# Substitutions in a nanobody against ThiS

The target is sulfur carrier protein ThiS from a Bacteroidales bacterium.

Target sequence: MKIKVNNREKIMPENISITELVKLLNYSDTVGIALALEQEVVPKSDWDKTFLKDGANITIIQATCGG

Starting nanobody, numbered sequentially along its chain: QVQLQESGGGLVQAGGSLRLSCAASGSSLSNYAVGWYRQAPGKEREFVAGIDSGGSTAYADSVKGRFTISRDNAKNTVYLQMNSLKPEDTAVYYCAVTRPGRGLSLLELLAKMLYWGQGTQVTVSS

Here is the predicted structure of the unmutated complex.
Amino acid sequence: MKIKVNNREKIMPENISITELVKLLNYSDTVGIALALEQEVVPKSDWDKTFLKDGANITIIQATCGG
Amino acid sequence: QVQLQESGGGLVQAGGSLRLSCAASGSSLSNYAVGWYRQAPGKEREFVAGIDSGGSTAYADSVKGRFTISRDNAKNTVYLQMNSLKPEDTAVYYCAVTRPGRGLSLLELLAKMLYWGQGTQVTVSS
Repeated sequence: MKIKVNNREKIMPENISITELVKLLNYSDTVGIALALEQEVVPKSDWDKTFLKDGANITIIQATCGG
Repeated sequence: QVQLQESGGGLVQAGGSLRLSCAASGSSLSNYAVGWYRQAPGKEREFVAGIDSGGSTAYADSVKGRFTISRDNAKNTVYLQMNSLKPEDTAVYYCAVTRPGRGLSLLELLAKMLYWGQGTQVTVSS
């Protein structure tokens, strides 16, 4: 399965969830992470039940928010 | 429709400074979240710094303490002050904006940018 993560193509196993993607990308700590699928934010509570299709476009942002 | 123009890029020696500007036309930035992103050849696009309409900021760990984002709503412009530049900071820098969504944090807004500038090249030599 070919997807885009942060404007770069990646090859991933078929039919993985967002939770599985985050693990495969080595995000061991999800504090300070936001994720959007096709320009729509996916809250962390939905990651386990959101499955990716071929050609998915994912944006992952990790940052320190100090306010 | 908002249109974005980056400026201030160039060639600089390591340890130097640059100030990038993101000037908007066609709409006021006062209600937008604004972010700076960078992409080097063969790498993913990387978040650098963001600022919401209320002035709250976020930074990537790789630039925190060296880069400062600010906004001047009267000039309809967002700035990125880049100090202590390293060769690893070499990239095309893009500004991008999105409107606030109901219930979204700054970090979530930074993941869903709608309008992008064309980019400005920053090259840091050793």

All structures here are modeled, so every effect on binding is a prediction rather than a measurement.

## Trial 1: L110F

Q: What does an aromatic ring do at CDR3 position 110?

A: It is predicted to be harmless. Leu110 rests against target Ile61, which phenylalanine only grazes. Binder Leu106 gains contact with target Cys65, while binder Leu107 loses target Ile33, Ala34 and Ile61. These shifts may offset each other. The starting sequence remains the working design.

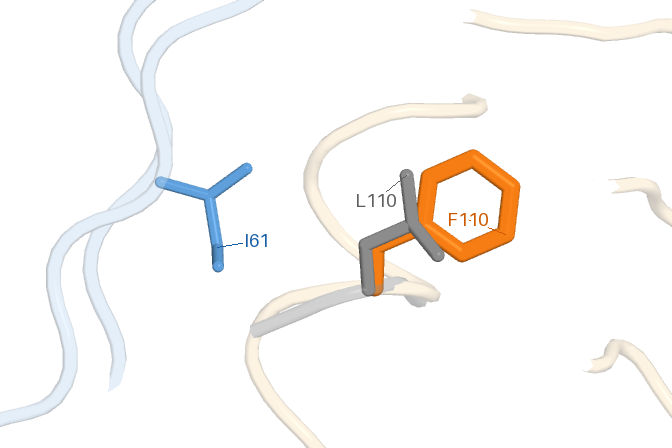
L110F beside target Ile61, with the old side chain gray, the new one orange and target residues blue. These views use one predicted model apiece and draw its polar contacts as dashes; some don't hold up in repeat predictions, and the text doesn't count them.

## Trial 2: S56T + L107F

Q: How does enlarging both Ser56 in CDR2 and Leu107 in CDR3 affect the nanobody?

A: The variant is expected to be a weaker binder and is dropped. Ser56 originally touches target Gly67, and Leu107 lies against target Gly32, Ile33, Ala34, Ile61 and Ala63. No reliable complex emerges afterward. A rigid ring might crowd that patch, but either substitution could be responsible.

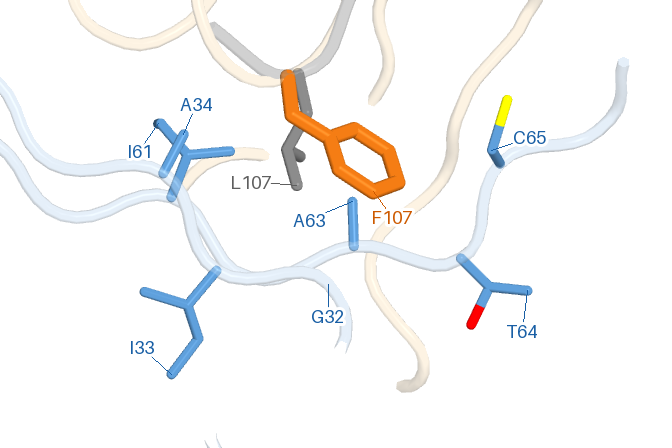
L107F with target Gly32, Ile33, Ala34, Ile61 and Ala63.

## Trial 3: E108F

Q: What follows when CDR3 trades a glutamate for phenylalanine?

A: The trade is predicted to be harmful, so Glu108 stays. Glutamate leans on target Val41, seemingly an inviting partner for a hydrophobic ring, yet the variant has no dependable binding mode. That contact does not explain the loss.

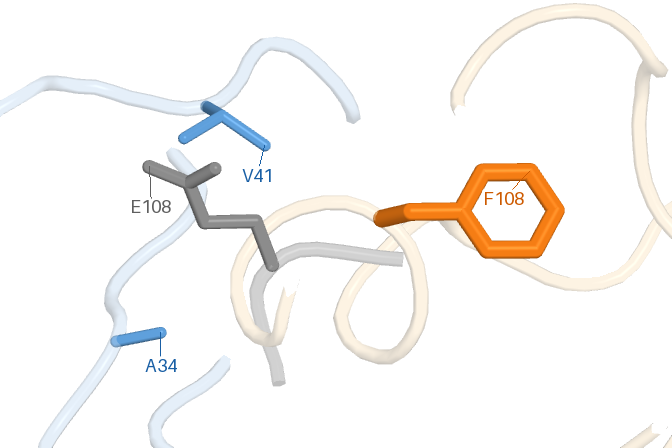
E108F near target Ala34 and Val41.

## Trial 4: G101S + A111V

Q: What comes of slightly enlarging two small CDR3 residues?

A: This pair is predicted to be helpful and enters the working design. Neither glycine nor serine at 101 touches the target consistently. Ala111 reaches only target Ala34, whereas valine also meets Leu35, Ala36, Thr59, Ile60 and Ile61, spanning two strands. Its branched side chain plausibly fills this largely hydrophobic surface better, even though binder Leu107 loses target Ile33, Ala34 and Ile61. Still, no trial separates the two substitutions.

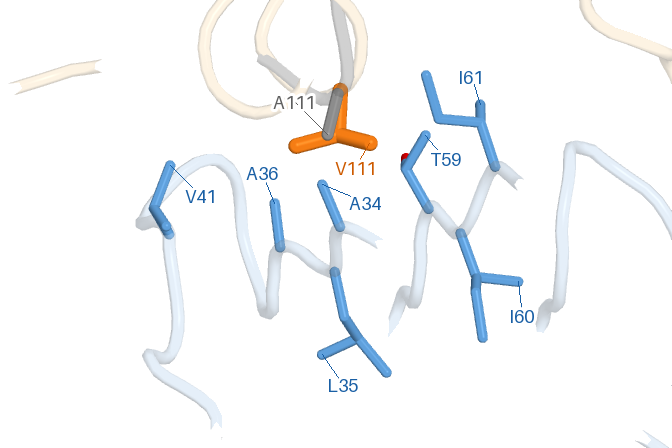
A111V among target Ala34, Leu35, Ala36, Thr59, Ile60 and Ile61.

## Trial 5: L110H + K112R

Q: How does CDR3 fare with histidine at 110 and arginine at 112?

A: A much weaker binder is expected, and neither is kept. Leu110 contacts target Ile61, while Lys112 only brushes target Gln39 and Val41. The variant cannot be placed with confidence. Polar histidine may suit isoleucine poorly, though arginine could also contribute.

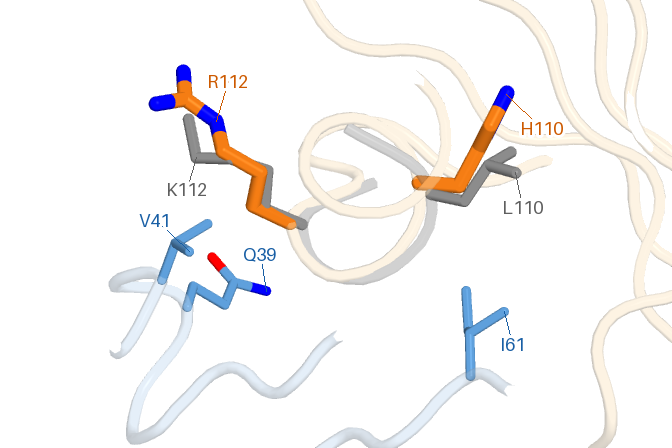
L110H + K112R with target Gln39, Val41 and Ile61.

## Trial 6: E108P

Q: What is the effect of proline at CDR3 position 108?

A: Proline is predicted to be very harmful and is discarded. Glu108 touches target Val41, but the variant has no trustworthy pose. Proline restricts the backbone and removes its amide hydrogen, which could distort the loop.

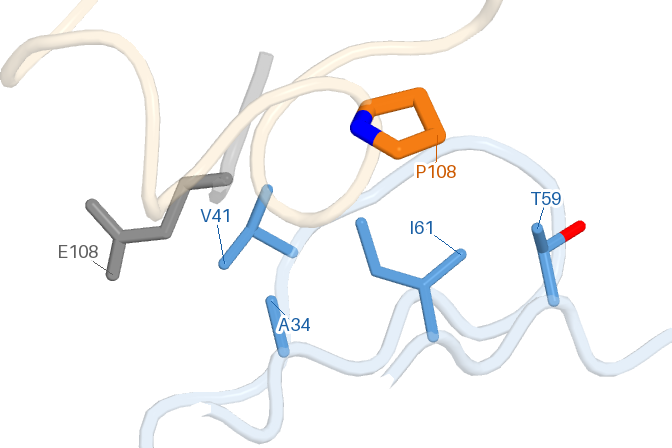
E108P laid onto the working design's pose, near target Ala34, Val41, Thr59 and Ile61.

## Trial 7: T57M + V111Q

Q: What happens with methionine in CDR2 and glutamine in CDR3?

A: The result is expected to be a far weaker binder, leaving the working design unchanged. Thr57 forms a backbone-to-backbone hydrogen bond with target Gly66, and Val111 covers target Ala34 to Ala36 and Thr59 to Ile61. The variant's placement is uncertain. Burying a polar amide on that nonpolar patch is a plausible cost, although methionine's share is unknown.

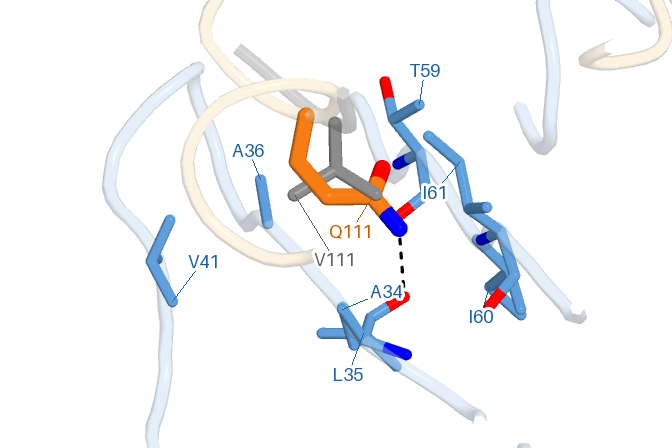
V111Q with target Ala34 to Ala36, Val41 and Thr59 to Ile61.

## Trial 8: M113Y

Q: How does tyrosine compare with methionine at CDR3 position 113?

A: It is predicted to be strongly harmful, so methionine remains. Met113 makes only marginal contact with target Gln39, yet tyrosine leaves no convincing complex. So light a contact cannot explain this; the ring may disturb the loop's own packing.

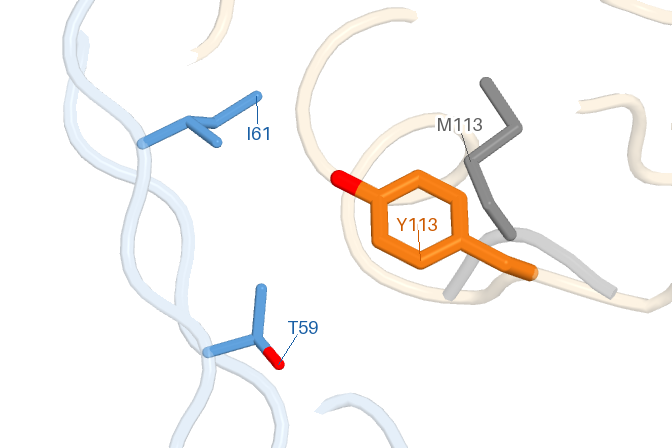
M113Y with target Thr59 and Ile61.

## Trial 9: E108F

Q: What does this substitution do now that Ser101 and Val111 are present?

A: Here it is predicted to be very harmful and is again rejected. Glu108 still lies against target Val41, and phenylalanine again yields no reliable pose, so the problem persists in both backgrounds.

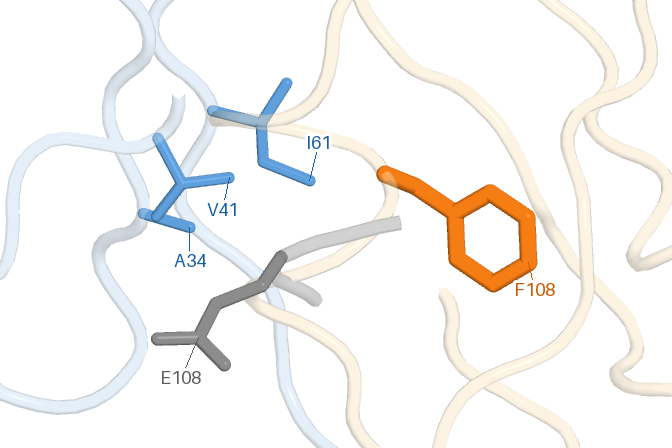
E108F laid onto the working design's pose, near target Ala34, Val41 and Ile61.

## Trial 10: E108L

Q: And leucine at the same CDR3 position?

A: This too is expected to be a much weaker binder, and Glu108 stays. Leucine should complement target Val41, but no credible complex results. All three replacements remove a charged, water-friendly group, so glutamate may help by keeping the loop suitably oriented.

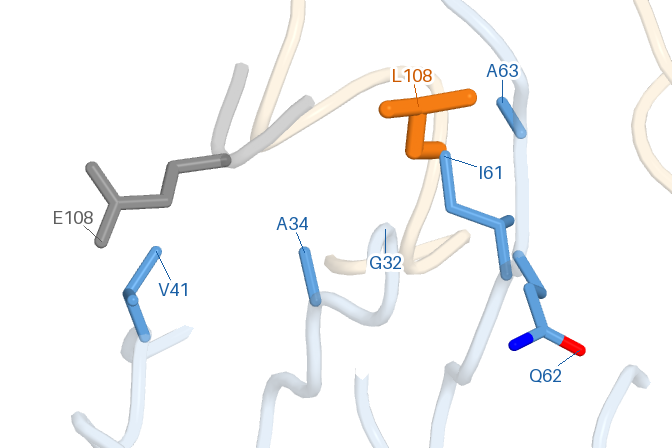
E108L laid onto the working design's pose, near target Ala34, Val41 and Ile61.

## Trial 11: L110S

Q: What does a small polar residue do at CDR3 position 110?

A: Serine is predicted to be harmful and is not retained. It still touches target Ile61, as leucine does, but presumably buries less nonpolar surface. Since phenylalanine is tolerated, hydrophobic bulk seems to matter here.

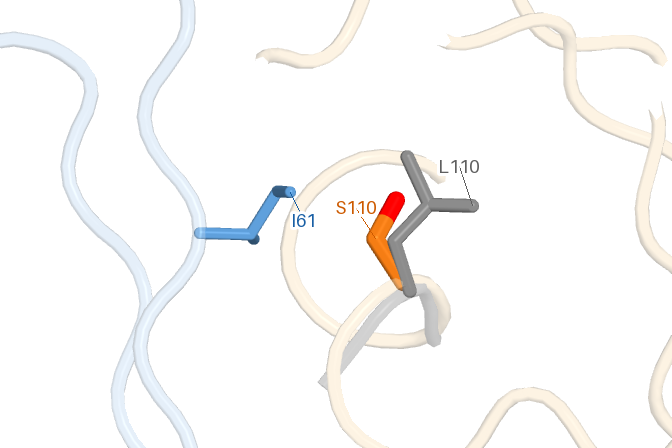
L110S beside target Ile61.

## Trial 12: T57R + L110F

Q: What results from pairing arginine in CDR2 with phenylalanine in CDR3?

A: Together they are predicted to be harmless, with no gain to carry forward. Arg57 preserves threonine's backbone hydrogen bond to target Gly66 and adds no contacts. Phe110 again only skims target Ile61, while binder Leu106 picks up target Cys65 and binder Leu107 regains target Ile61, perhaps compensating.

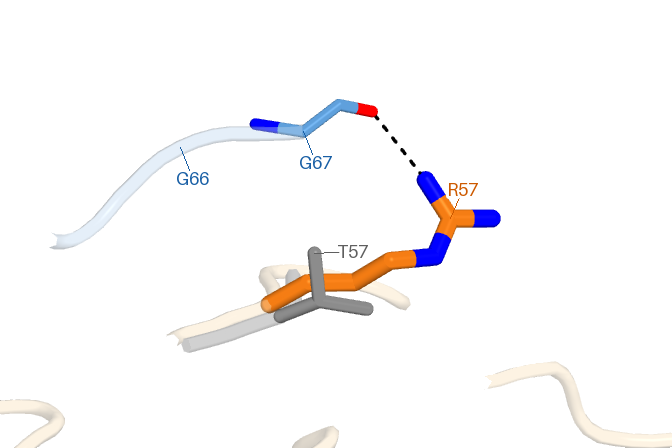
T57R beside target Gly66 and Gly67.

## Trial 13: T57W

Q: How does the nanobody respond to tryptophan at CDR2 position 57?

A: It is expected to be a far stronger binder and becomes the working design. Trp57 keeps the backbone bond to target Gly66 and adds packing along Thr64, Cys65, Gly66 and Gly67, the target's C-terminal end. Glycines leave the backbone exposed, which probably suits a broad, flat ring. Binder Leu107 also recovers target Ile33, Ala34 and Ile61.

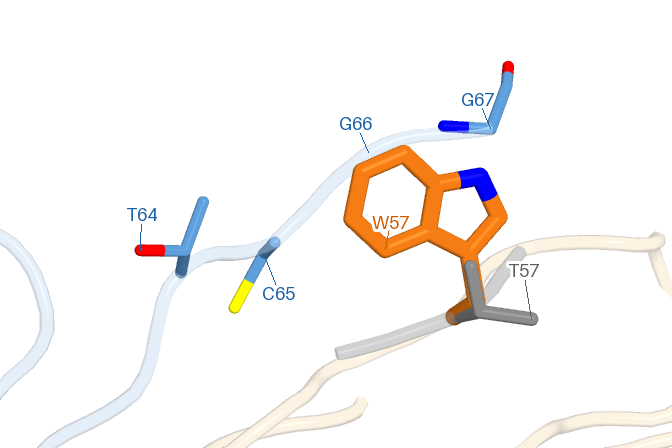
T57W along target Thr64, Cys65, Gly66 and Gly67.

## Trial 14: L114D

Q: What does a negative charge do at CDR3 position 114?

A: Aspartate is predicted to be helpful and joins the working design. Leu114 has no consistent target contact, and Asp114 just reaches target Gln39. Neighboring binder Met113 regains a backbone hydrogen bond to that glutamine, present in the starting design. The benefit may therefore come indirectly, through loop positioning.

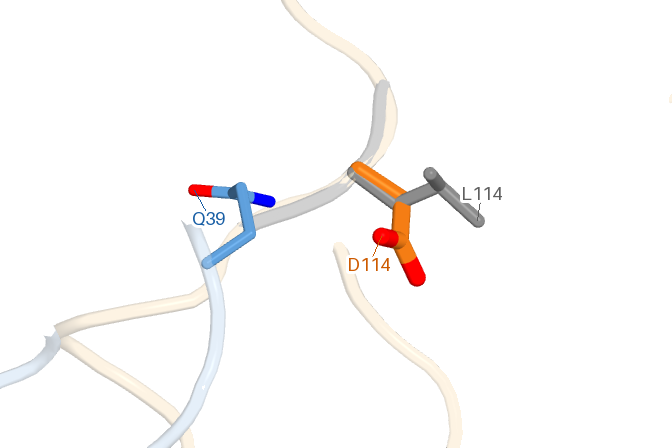
L114D near target Gln39.

## Trial 15: W57T

Q: What if CDR2 position 57 returns to threonine?

A: The reversal is predicted to be very harmful, so Trp57 stays. The backbone bond to target Gly66 survives, but the packing along Thr64 to Gly67 disappears. Binder Leu107 loses target Ile33, Ala34 and Ile61, and binder Ala58 gains only target Cys65. This points to the ring as the source of tryptophan's advantage.

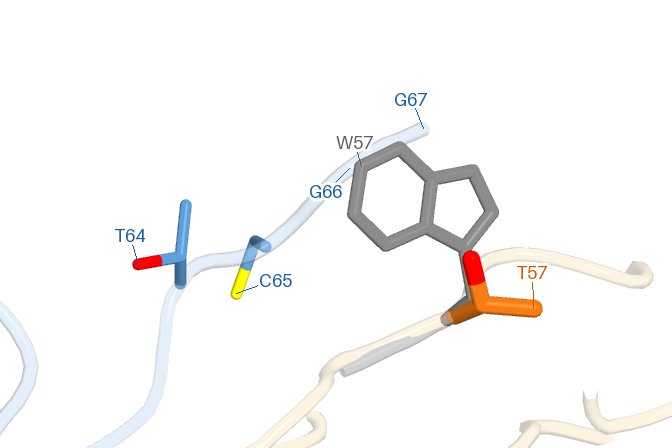
W57T beside target Thr64 to Gly67.

## Trial 16: W57T + S105D

Q: How does that reversal fare alongside aspartate at CDR3 position 105?

A: Again a far weaker binder is expected, and the pair is dropped. Neither Ser105 nor Asp105 holds a steady target contact, and the other changes match the previous trial. Losing tryptophan is enough to account for the outcome.

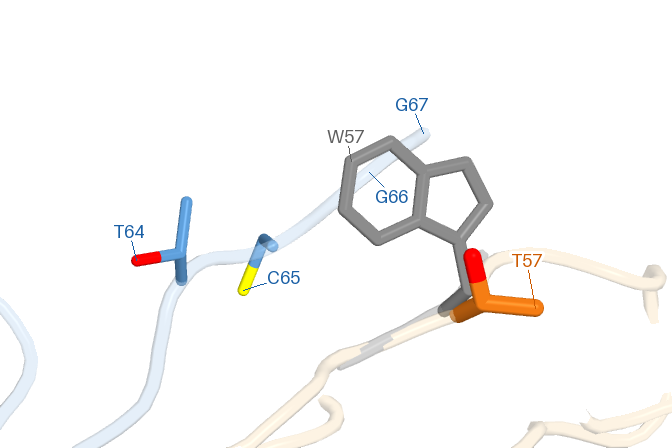
W57T with target Thr64, Cys65, Gly66 and Gly67.

## Trial 17: V111Y

Q: What happens when CDR3 position 111 grows from valine to tyrosine?

A: The substitution is predicted to be severely harmful, so valine remains. Val111 nestles against target Ala34 to Ala36 and Thr59 to Ile61, whereas tyrosine gives no dependable pose. Like glutamine, it is longer and polar at the tip, suggesting a site suited to something compact and nonpolar.

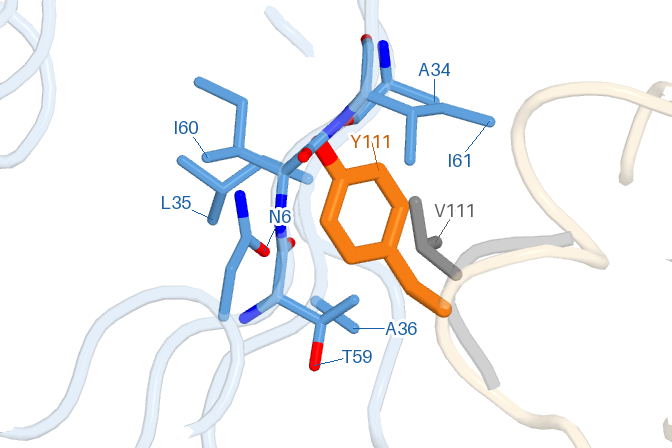
V111Y laid onto the working design's pose, near target Ala34 to Ala36 and Thr59 to Ile61.

## Trial 18: W57H

Q: How does a smaller aromatic ring perform at CDR2 position 57?

A: Histidine is predicted to be harmful, though less so than threonine, and is not adopted. It keeps the backbone bond to target Gly66 without tryptophan's packing along Thr64 to Gly67. Binder Ala58 and Leu107 change contacts as they do with threonine. The smaller, more polar ring apparently covers too little surface.

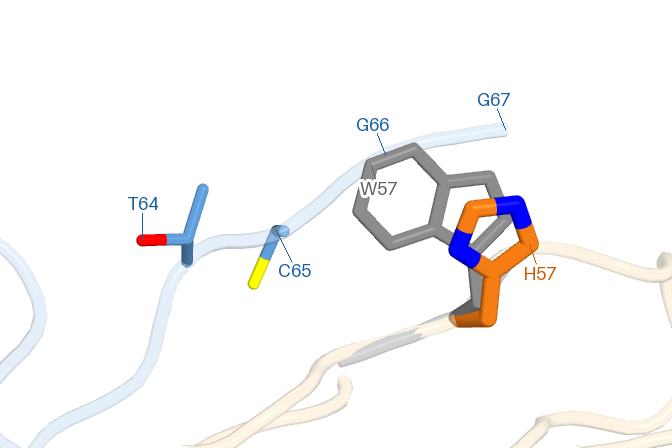
W57H beside target Thr64 to Gly67.

## Trial 19: L110D + M113I

Q: What do aspartate at 110 and isoleucine at 113 do to CDR3?

A: They are expected to make a much weaker binder and are discarded. Leu110 rests on target Ile61, and Met113 bonds through its backbone to target Gln39; the variant has no reliable placement. A charge against isoleucine is probably costly, but β-branching at 113 could also upset the loop.

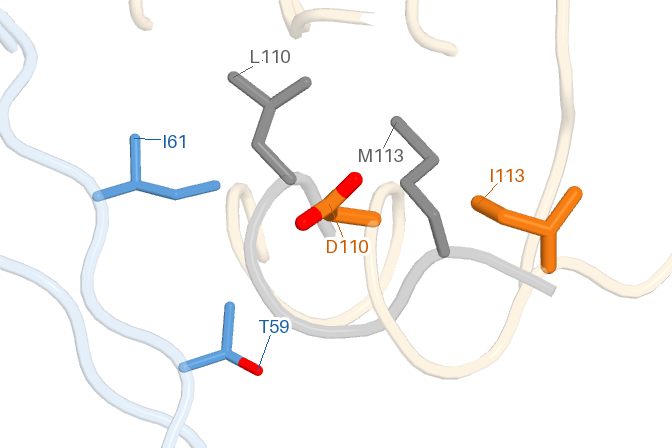
L110D + M113I with target Thr59 and Ile61.

## What this target wants from a binder

The best design carries T57W + G101S + A111V + L114D. Its complex is modeled with confidence, and it is expected to be a far stronger binder than the starting nanobody.

Final sequence: QVQLQESGGGLVQAGGSLRLSCAASGSSLSNYAVGWYRQAPGKEREFVAGIDSGGSWAYADSVKGRFTISRDNAKNTVYLQMNSLKPEDTAVYYCAVTRPSRGLSLLELLVKMDYWGQGTQVTVSS

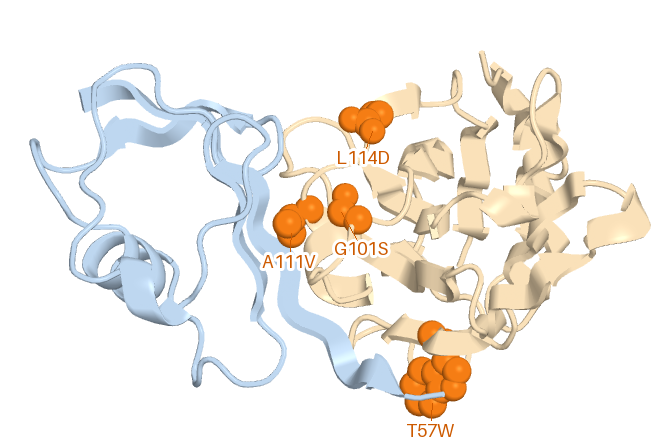
The whole final complex, with the target pale blue, the binder pale orange and side chains that differ from the start as orange spheres.

The predictions favor a broad aromatic side chain at binder position 57, with tryptophan lying along target Thr64 to Gly67. In CDR3, they favor hydrophobic coverage of the strands bearing target Ala34 and Ile61: compact valine at 111 (introduced together with Ser101), leucine or phenylalanine at 110, and the original Leu107. Beside the target's Gln39 and Val41, they favor keeping binder Glu108 and Met113 and placing aspartate at 114.

The modeled interface also rests on residues that no trial changes. Framework Gln39, Gly42, Glu44 and Arg45 of the binder hydrogen-bond to target Asn6, Asn7 and Arg8, and Glu44 forms a salt bridge with target Lys10. Binder Phe47 lies against target Ile61 and Ala63, while binder Tyr59 and Asp61 hydrogen-bond to target Thr64.

The predictions argue against threonine or histidine at 57, nonpolar replacements at 108, polar residues at 110, long or bulky side chains at 111, and tyrosine at 113.